Designing a minibinder against an Amycolatopsis carrier domain-containing protein

Our starting design is a helical minibinder of 89 residues: SEDEKEIWELLEILEEKVKNSREEVKEAFDELESLLRNANAKDIEEYKFIADKLDDIIEKLKKKGIAPKSIIKLLYRIRVHLLKIILQN

Its target is a carrier domain-containing protein from Amycolatopsis, or possibly one domain of it: MGQNPSMAADGSEYVDEIKALVCETFDVDPDTIDENTPFAEMGVDSRRRVRLLATVEVEFGIDIDLDELDRLVDIRGAATVLAEAVESGAKPRKRGLPGFLRRNRLS

In silico complex, binder last:
């Protein structure tokens, strides 16, 4: 599926990457789930949703409002939250000085 | 690191907010602060332990309903920063 420039808030452009991230983080077989499979059915409880939020923040270099945790209920929800954070720009991405991140994963 | 700096800033804010809180909330803060002050910054397993312990603290306080949402959010933010340190090592 190609990316649509007008879809910043719907999350579709992030679904594949979020799916990969979720499956890698929680050791889930990607062939057993889709973007609408509830996280609760995948063993991703509220504690793991916070870990997912932190993982997304690191991977995308962005801060996400903790009030969004309630929306992290499936891959589509997580992708949508990410897209909204990117679009809003309300929390600028933090890029530490070159020596602060050990692997230079800032960009 | 930036995440370590954020953790200590959040702890300062949290210390002030817990002064008027129930004893169990103050005890939870004291435990968290002690764990973080005694942690060897080069031992990522200590940060993993602290992140897990903080999660247990948050769930306990939420279940008992004895801490206001503002304190719970600060604890969550500290845990997010701990997880980011862990992820980047």
């Amino acid at each position: 599926m190609g990316q649509n420039p007008s879809m910043a808030a719907d999350g579709s452009e992030y679904v594949d990457e979020i799916k990969a991230l979720v499956c890698e983080t929680f050791d889930v077989d990607p062939d057993t789930i889709d973007e609408n499979t509830p996280f609760a059915e995948m063993g991703v409880d509220s504690r793991r949703r916070v870990r997912l939020l932190a993982t997304v923040e690191v991977e995308f270099g962005i801060d996400i409002d903790l009030d969004e945790l309630d929306r992290l209920v499936d891959i589509r929800g997580a992708a949508t939250v990410l897209a909204e954070a990117v679009e809003s720009g309300a929390k600028p991405r933090k890029r530490g000085l070159p020596g602060f991140l050990r692997r230079n994963r800032l960009s | 690191s930036e995440d370590e700096k954020e953790i200590w800033e959040l702890l300062e804010i949290l210390e002030e907010k817990v002064k008027n809180s129930r004893e169990e909330v103050k005890e939870a803060f004291d435990e968290l602060e002690s764990l973080l002050r005694n942690a060897n910054a080069k031992d990522i397993e200590e940060y993993k332990f602290i992140a897990d312990k903080l999660d247990d603290i948050i769930e306990k306080l939420k279940k008992k309903g004895i801490a206001p949402k503002s304190i719970i959010k600060l604890l969550y933010r500290i845990r997010v920063h701990l997880l980011k340190i862990i992820l980047q090592n």

Every structure and every verdict on binding here comes from prediction rather than measurement.

The binder lays its fourth helix across the target. Binder residues Tyr76, Val80, Leu83, Leu87 and Gln88 cover a largely nonpolar helical patch that includes the target's Val50, Leu53, Ala54, Thr55 and Val58, while binder Arg77 rests against target Leu66. Salt bridges join binder Lys84 to target Glu57 and Asp63, binder Lys73 to target Asp67, and binder Asp55, on the third helix, to target Arg47. This design is the current lead as we begin, and all mutations are in the binder.

Problem: In brief, what effect should we expect Lys5Arg/Trp8Leu/Gln88Leu to have on binding?

Solution: It is expected to diminish binding. Positions 5 and 8, on the first helix, have no steady target contact before or after, and Leu88 lies against target Val58 as the glutamine does. The binder shifts, and its Lys84 stops packing against target Glu57. We cannot single out one mutation, and none is kept.

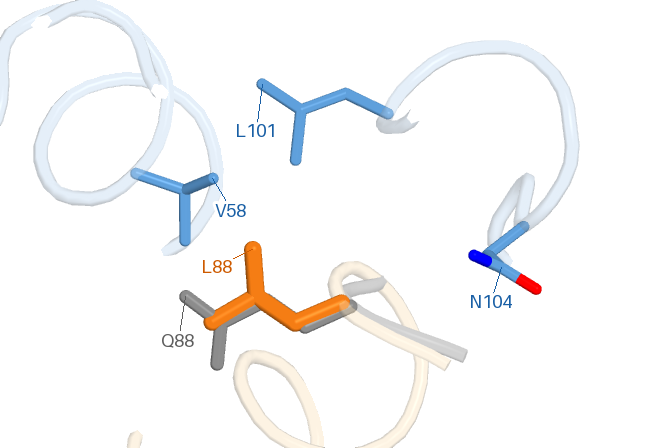
Gln88Leu near target Val58, Leu101 and Asn104, with the old side chain gray, the new one orange and target residues blue. Each close-up shows one of several predicted models, with close polar atoms joined by dashes; the text goes by what most predictions agree on, which may be fewer bonds.

Problem: In which direction does Arg77Phe move affinity?

Solution: Sharply downward, by prediction. Arg77 leans on target Leu66 from the fourth helix, but the mutant finds no reliable binding position. Although a ring might seem a good partner for leucine, this site may need the flexibility or charge of arginine.

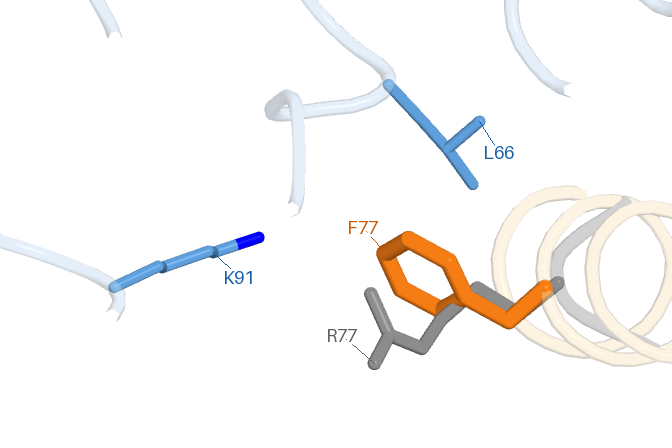
Arg77Phe overlaid on the earlier pose, with target Leu66 and Lys91.

Problem: What verdict describes the predicted consequence of Leu83Tyr for binding?

Solution: Decline, and a large one. Leu83 sits in the middle of the interface, among target Val50, Arg51 and Ala54. With tyrosine no convincing complex forms, perhaps because its long, rigid ring fits that space poorly.

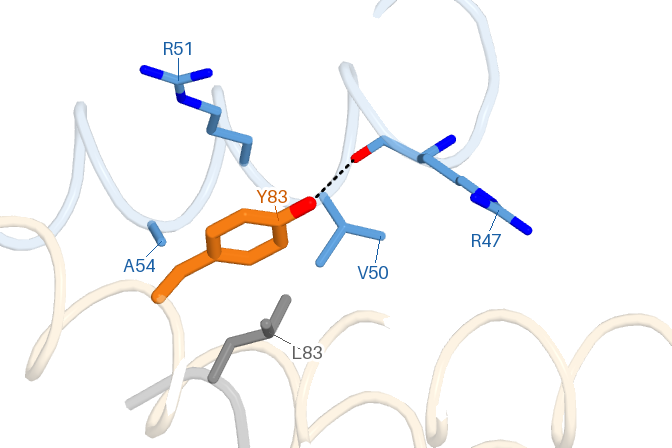
Leu83Tyr with target Arg47, Val50, Arg51 and Ala54.

Problem: Is it fair to say that Leu83Asn outperforms the current lead?

Solution: No, it is predicted to bind less well. Asn83 gives up leucine's contacts with target Val50 and Arg51, lies against Ala54 and Val58, and hydrogen bonds to Thr55 and the Ala54 backbone. The binder moves, bringing its Asp55 and Ile58 onto target Val50 and its Glu59 onto target Ser46. Meanwhile it loses the salt bridge from Asp55 to target Arg47, along with the packing of Arg77 on target Leu66 and Val80 on target Leu53. The new contacts apparently do not repay those losses.

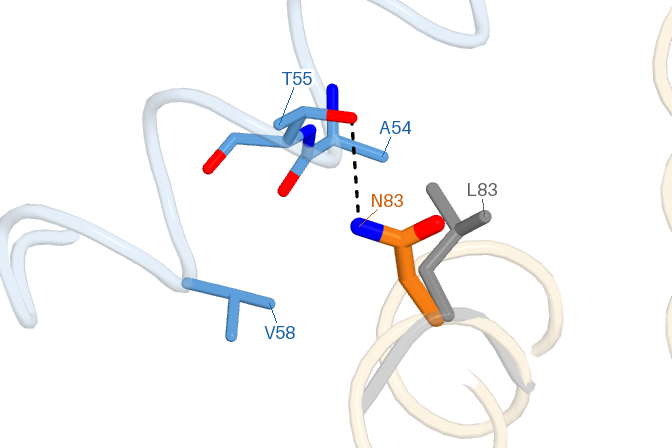
Leu83Asn in the new pose, with target Ala54, Thr55 and Val58.

Problem: What is the expected effect of Leu83Met on binding?

Solution: It is expected to weaken binding greatly. Leucine's fit against target Val50, Arg51 and Ala54 gives way to no dependable arrangement. Methionine is nonpolar and similar in size, so the three substitutions together suggest that leucine's branched shape matters. Leu83 stays.

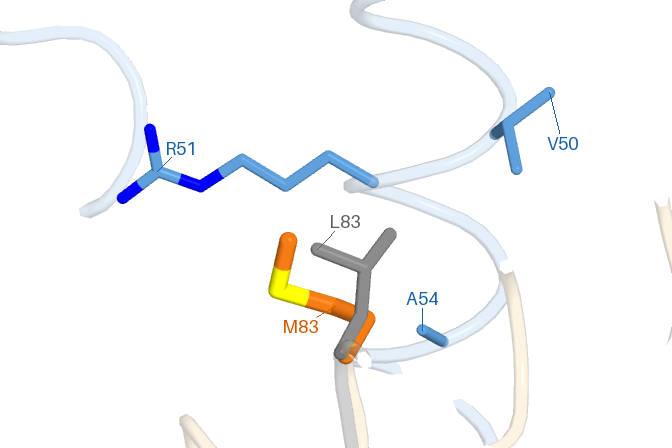
Leu83Met overlaid on the earlier pose, with target Val50, Arg51 and Ala54.

Problem: Which way does Leu87Asp shift affinity?

Solution: Downward, with a steep predicted drop. Near the end of the fourth helix, Leu87 covers target Ala54 and Thr55, whereas the mutant cannot be placed with confidence. Burying a carboxylate there would probably strip it of water without offering a countercharge.

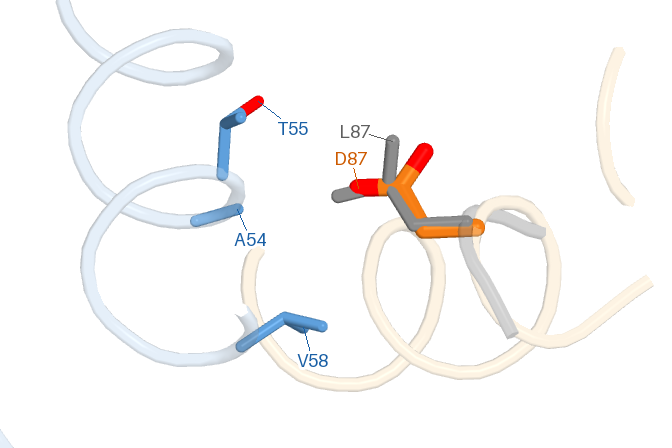
Leu87Asp overlaid on the earlier pose, with target Ala54, Thr55 and Val58.

Problem: What does Glu6Trp bring to predicted binding?

Solution: Decline, and it is severe. Glu6, on the first helix, has no lasting contact with the target, yet the mutant lacks a credible binding mode. The contacts do not explain this result.

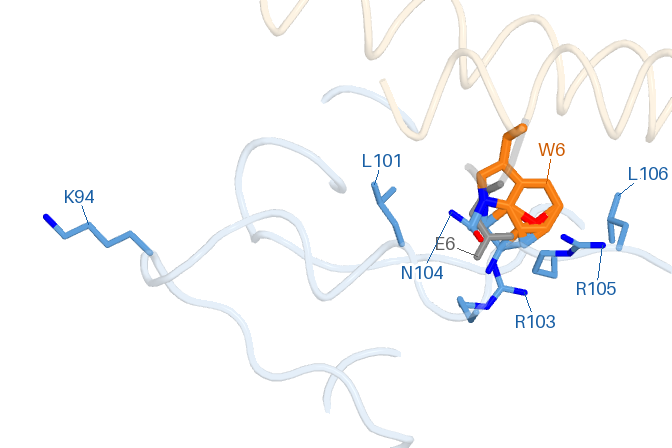
Glu6Trp with target Lys94, Leu101, Arg103, Asn104, Arg105 and Leu106.

Problem: Can we say that Asn89Glu outperforms the current lead?

Solution: No, predicted binding is about on par. The binder's terminal Asn89 only grazes target Arg102, and glutamate holds no steady contact. The pose shifts, but there seems to be little at stake here, and we keep asparagine.

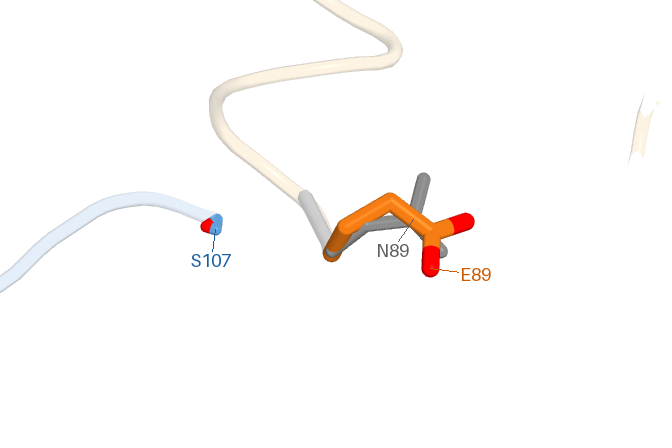
Asn89Glu in the new pose, with target Ser107.

Problem: What should we expect Glu2Leu/Lys73Phe/Leu83Met to do to binding?

Solution: We expect much weaker binding, and no trustworthy complex emerges. Glu2, on the first helix, has no regular target partner, but phenylalanine at 73 cannot keep the salt bridge to target Asp67, and methionine replaces the leucine facing target Val50, Arg51 and Ala54. Since Leu83Met is very damaging alone, we cannot tell what the other mutations add.

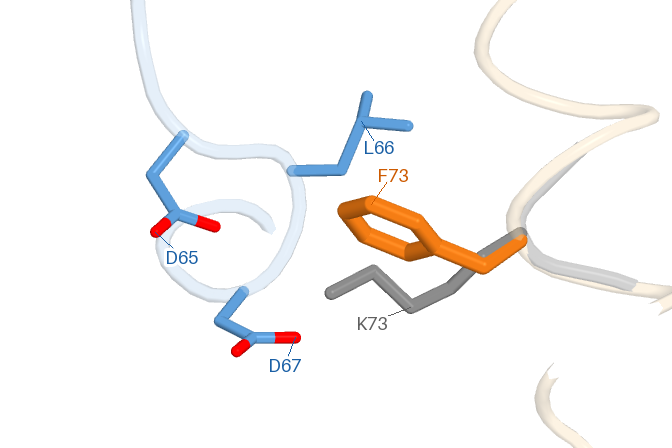
Lys73Phe overlaid on the earlier pose, with target Asp65, Leu66 and Asp67.

Problem: In which direction does Asp55Glu/Glu59Lys/Asn89Glu take affinity?

Solution: Far downward in the prediction, leaving no settled pose. In the current lead, Asp55 pairs with target Arg47, Glu59 brushes target Ser46 and Asn89 skims target Arg102. Asn89Glu alone changes little, so suspicion falls on the two third-helix mutations. Lysine might repel target Arg47, or the longer acid might fit badly, but this mutant cannot separate those possibilities.

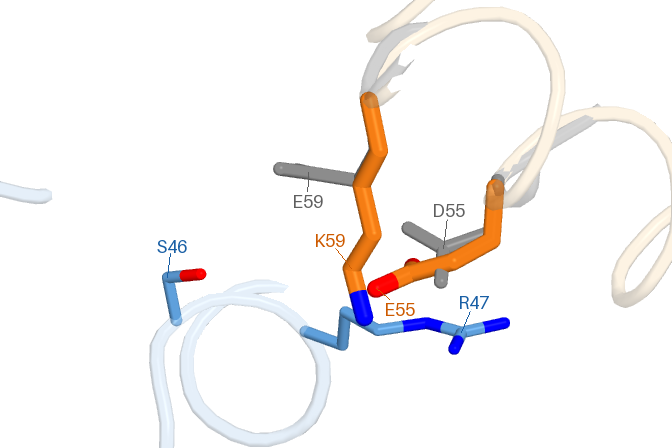
Asp55Glu and Glu59Lys overlaid on the earlier pose, with target Ser46 and Arg47.

Problem: Which verdict sums up the modelled effect of Leu87Val on binding?

Solution: Decline. Where leucine covers target Ala54 and Thr55, valine meets target Val58 instead, in a shifted pose. It is still nonpolar but has one carbon fewer, which may leave it too small to span the patch.

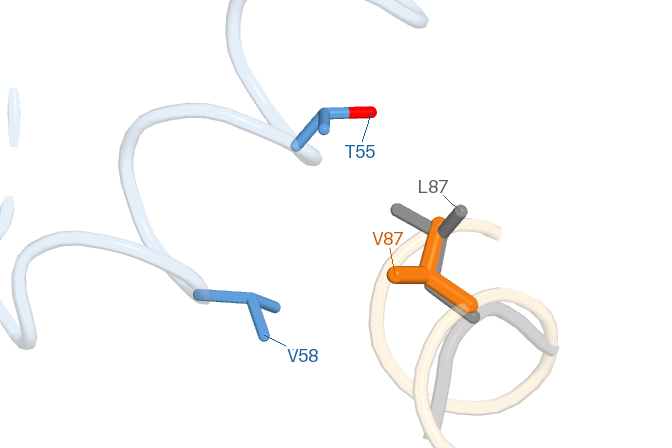
Leu87Val in the new pose, with target Thr55 and Val58.

Problem: Does Lys73His outperform the current lead?

Solution: No, it is predicted to fall far short. Lys73 reaches from the fourth helix to target Asp67, and with histidine the binder has no assured placement. Being shorter and mostly uncharged at neutral pH, histidine probably cannot sustain that salt bridge.

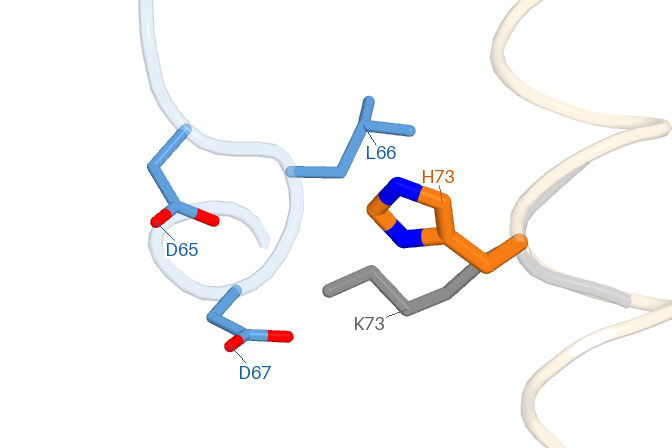
Lys73His overlaid on the earlier pose, with target Asp65, Leu66 and Asp67.

Problem: Briefly, how is Leu87Ile expected to affect binding?

Solution: It is expected to enhance binding, and this mutant becomes the current lead. As the pose adjusts, isoleucine retains leucine's contacts with target Ala54 and Thr55 and adds Val58. It branches near the backbone like valine but has leucine's bulk, a combination that may let it cover the whole patch.

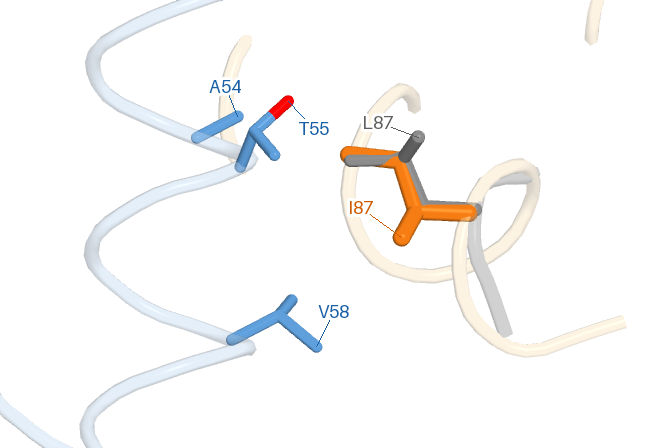
Leu87Ile in the new pose, with target Ala54, Thr55 and Val58.

Problem: With Ile87 in place, which way does Pro68Ser move affinity?

Solution: Neither way, as predicted affinity is about unchanged. Position 68 lies in a binder loop, where neither proline nor serine steadily touches the target. That may be why the swap matters little despite a shift in pose. We retain proline.

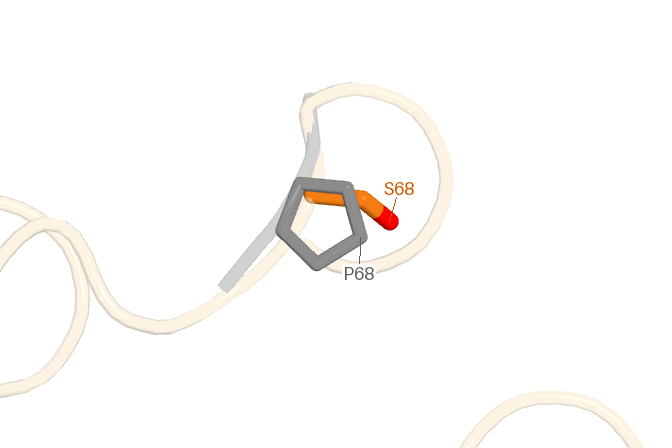
Pro68Ser in the new pose, with no target residue near enough to draw.

Problem: What is the predicted binding consequence of Tyr76Leu?

Solution: Improvement, so Leu76 joins Ile87 in the current lead. On the fourth helix, Tyr76 presses against target Val50, whereas leucine lightly touches target Val50, Leu66 and Leu69 as the binder resettles. A smaller aliphatic side chain may suit these nonpolar neighbors, though such faint contacts do not fully explain the gain.

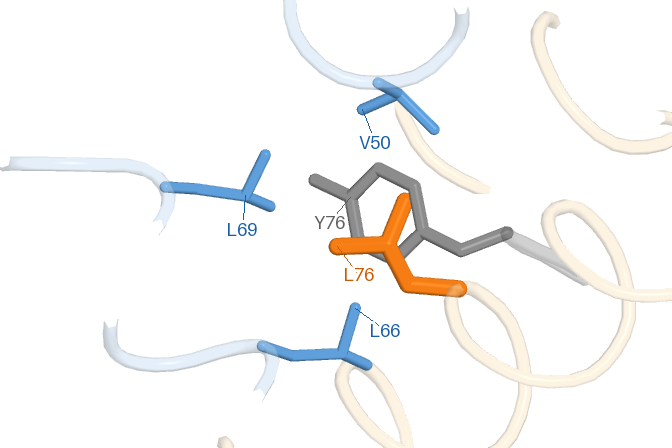
Tyr76Leu with target Val50, Leu66 and Leu69.

Problem: Is it fair to say that Ile13Glu/Asp55Ala/Leu75Phe outperforms the current lead?

Solution: Yes, it is predicted to bind better, and all three mutations are kept. Positions 13 and 75, on the first and fourth helices, have no steady target contact before or after. Ala55 still rests against target Arg47 but loses aspartate's salt bridge, and in the shifted pose binder Glu59 pairs with that arginine instead. Binder Lys73 also gains packing against target Leu66, and Leu76 against target Leu69. The benefit may come from this reseating, but no one mutation can take the credit.

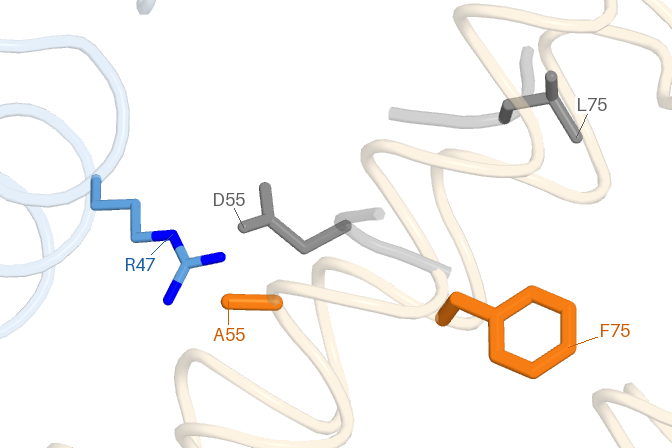
Asp55Ala and Leu75Phe with target Arg47.

The best design overall carries Ile13Glu/Asp55Ala/Leu75Phe/Tyr76Leu/Leu87Ile. Its interface is modelled with confidence, and it is predicted to bind far better than the starting design.

Its sequence is: SEDEKEIWELLEELEEKVKNSREEVKEAFDELESLLRNANAKDIEEYKFIADKLADIIEKLKKKGIAPKSIIKLFLRIRVHLLKIIIQN

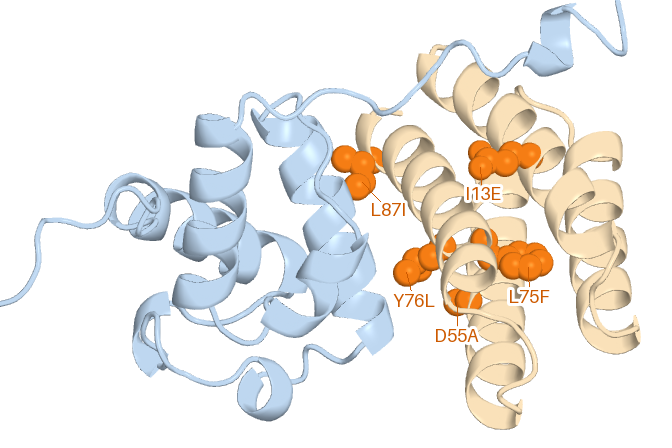
The final complex, with the target pale blue, the binder pale orange and side chains that differ from the start as orange spheres.

What, then, does this target want from a binder? The predictions favor a helix with a closely fitted aliphatic face. Binder Leu76 meets target Val50, Leu66 and Leu69, and Val80 covers target Leu53 and Ala54. Binder Leu83 nestles among target Val50, Arg51 and Ala54, while Ile87 spans target Ala54, Thr55 and Val58, the last also touched by binder Gln88.

Around that face they favor complementary charges. Long, positive binder side chains meet the target's acids: Lys73 pairs with target Asp67, Arg77 with target Glu57, and Lys84 with target Glu57 and Asp63. Binder Arg77 also hydrogen bonds to the backbone of target Ile64. On the third helix, binder Asp56 and Glu59 pair with target Arg47, and in that setting position 55 can be alanine.

The predictions discourage trading Lys73 or Arg77 for the rings tried here, replacing Leu83 even with methionine, and putting an acid or a smaller side chain at binder position 87. They also counsel care with residues that seem uninvolved, since Glu6Trp is very costly at a position with no steady contact to lose.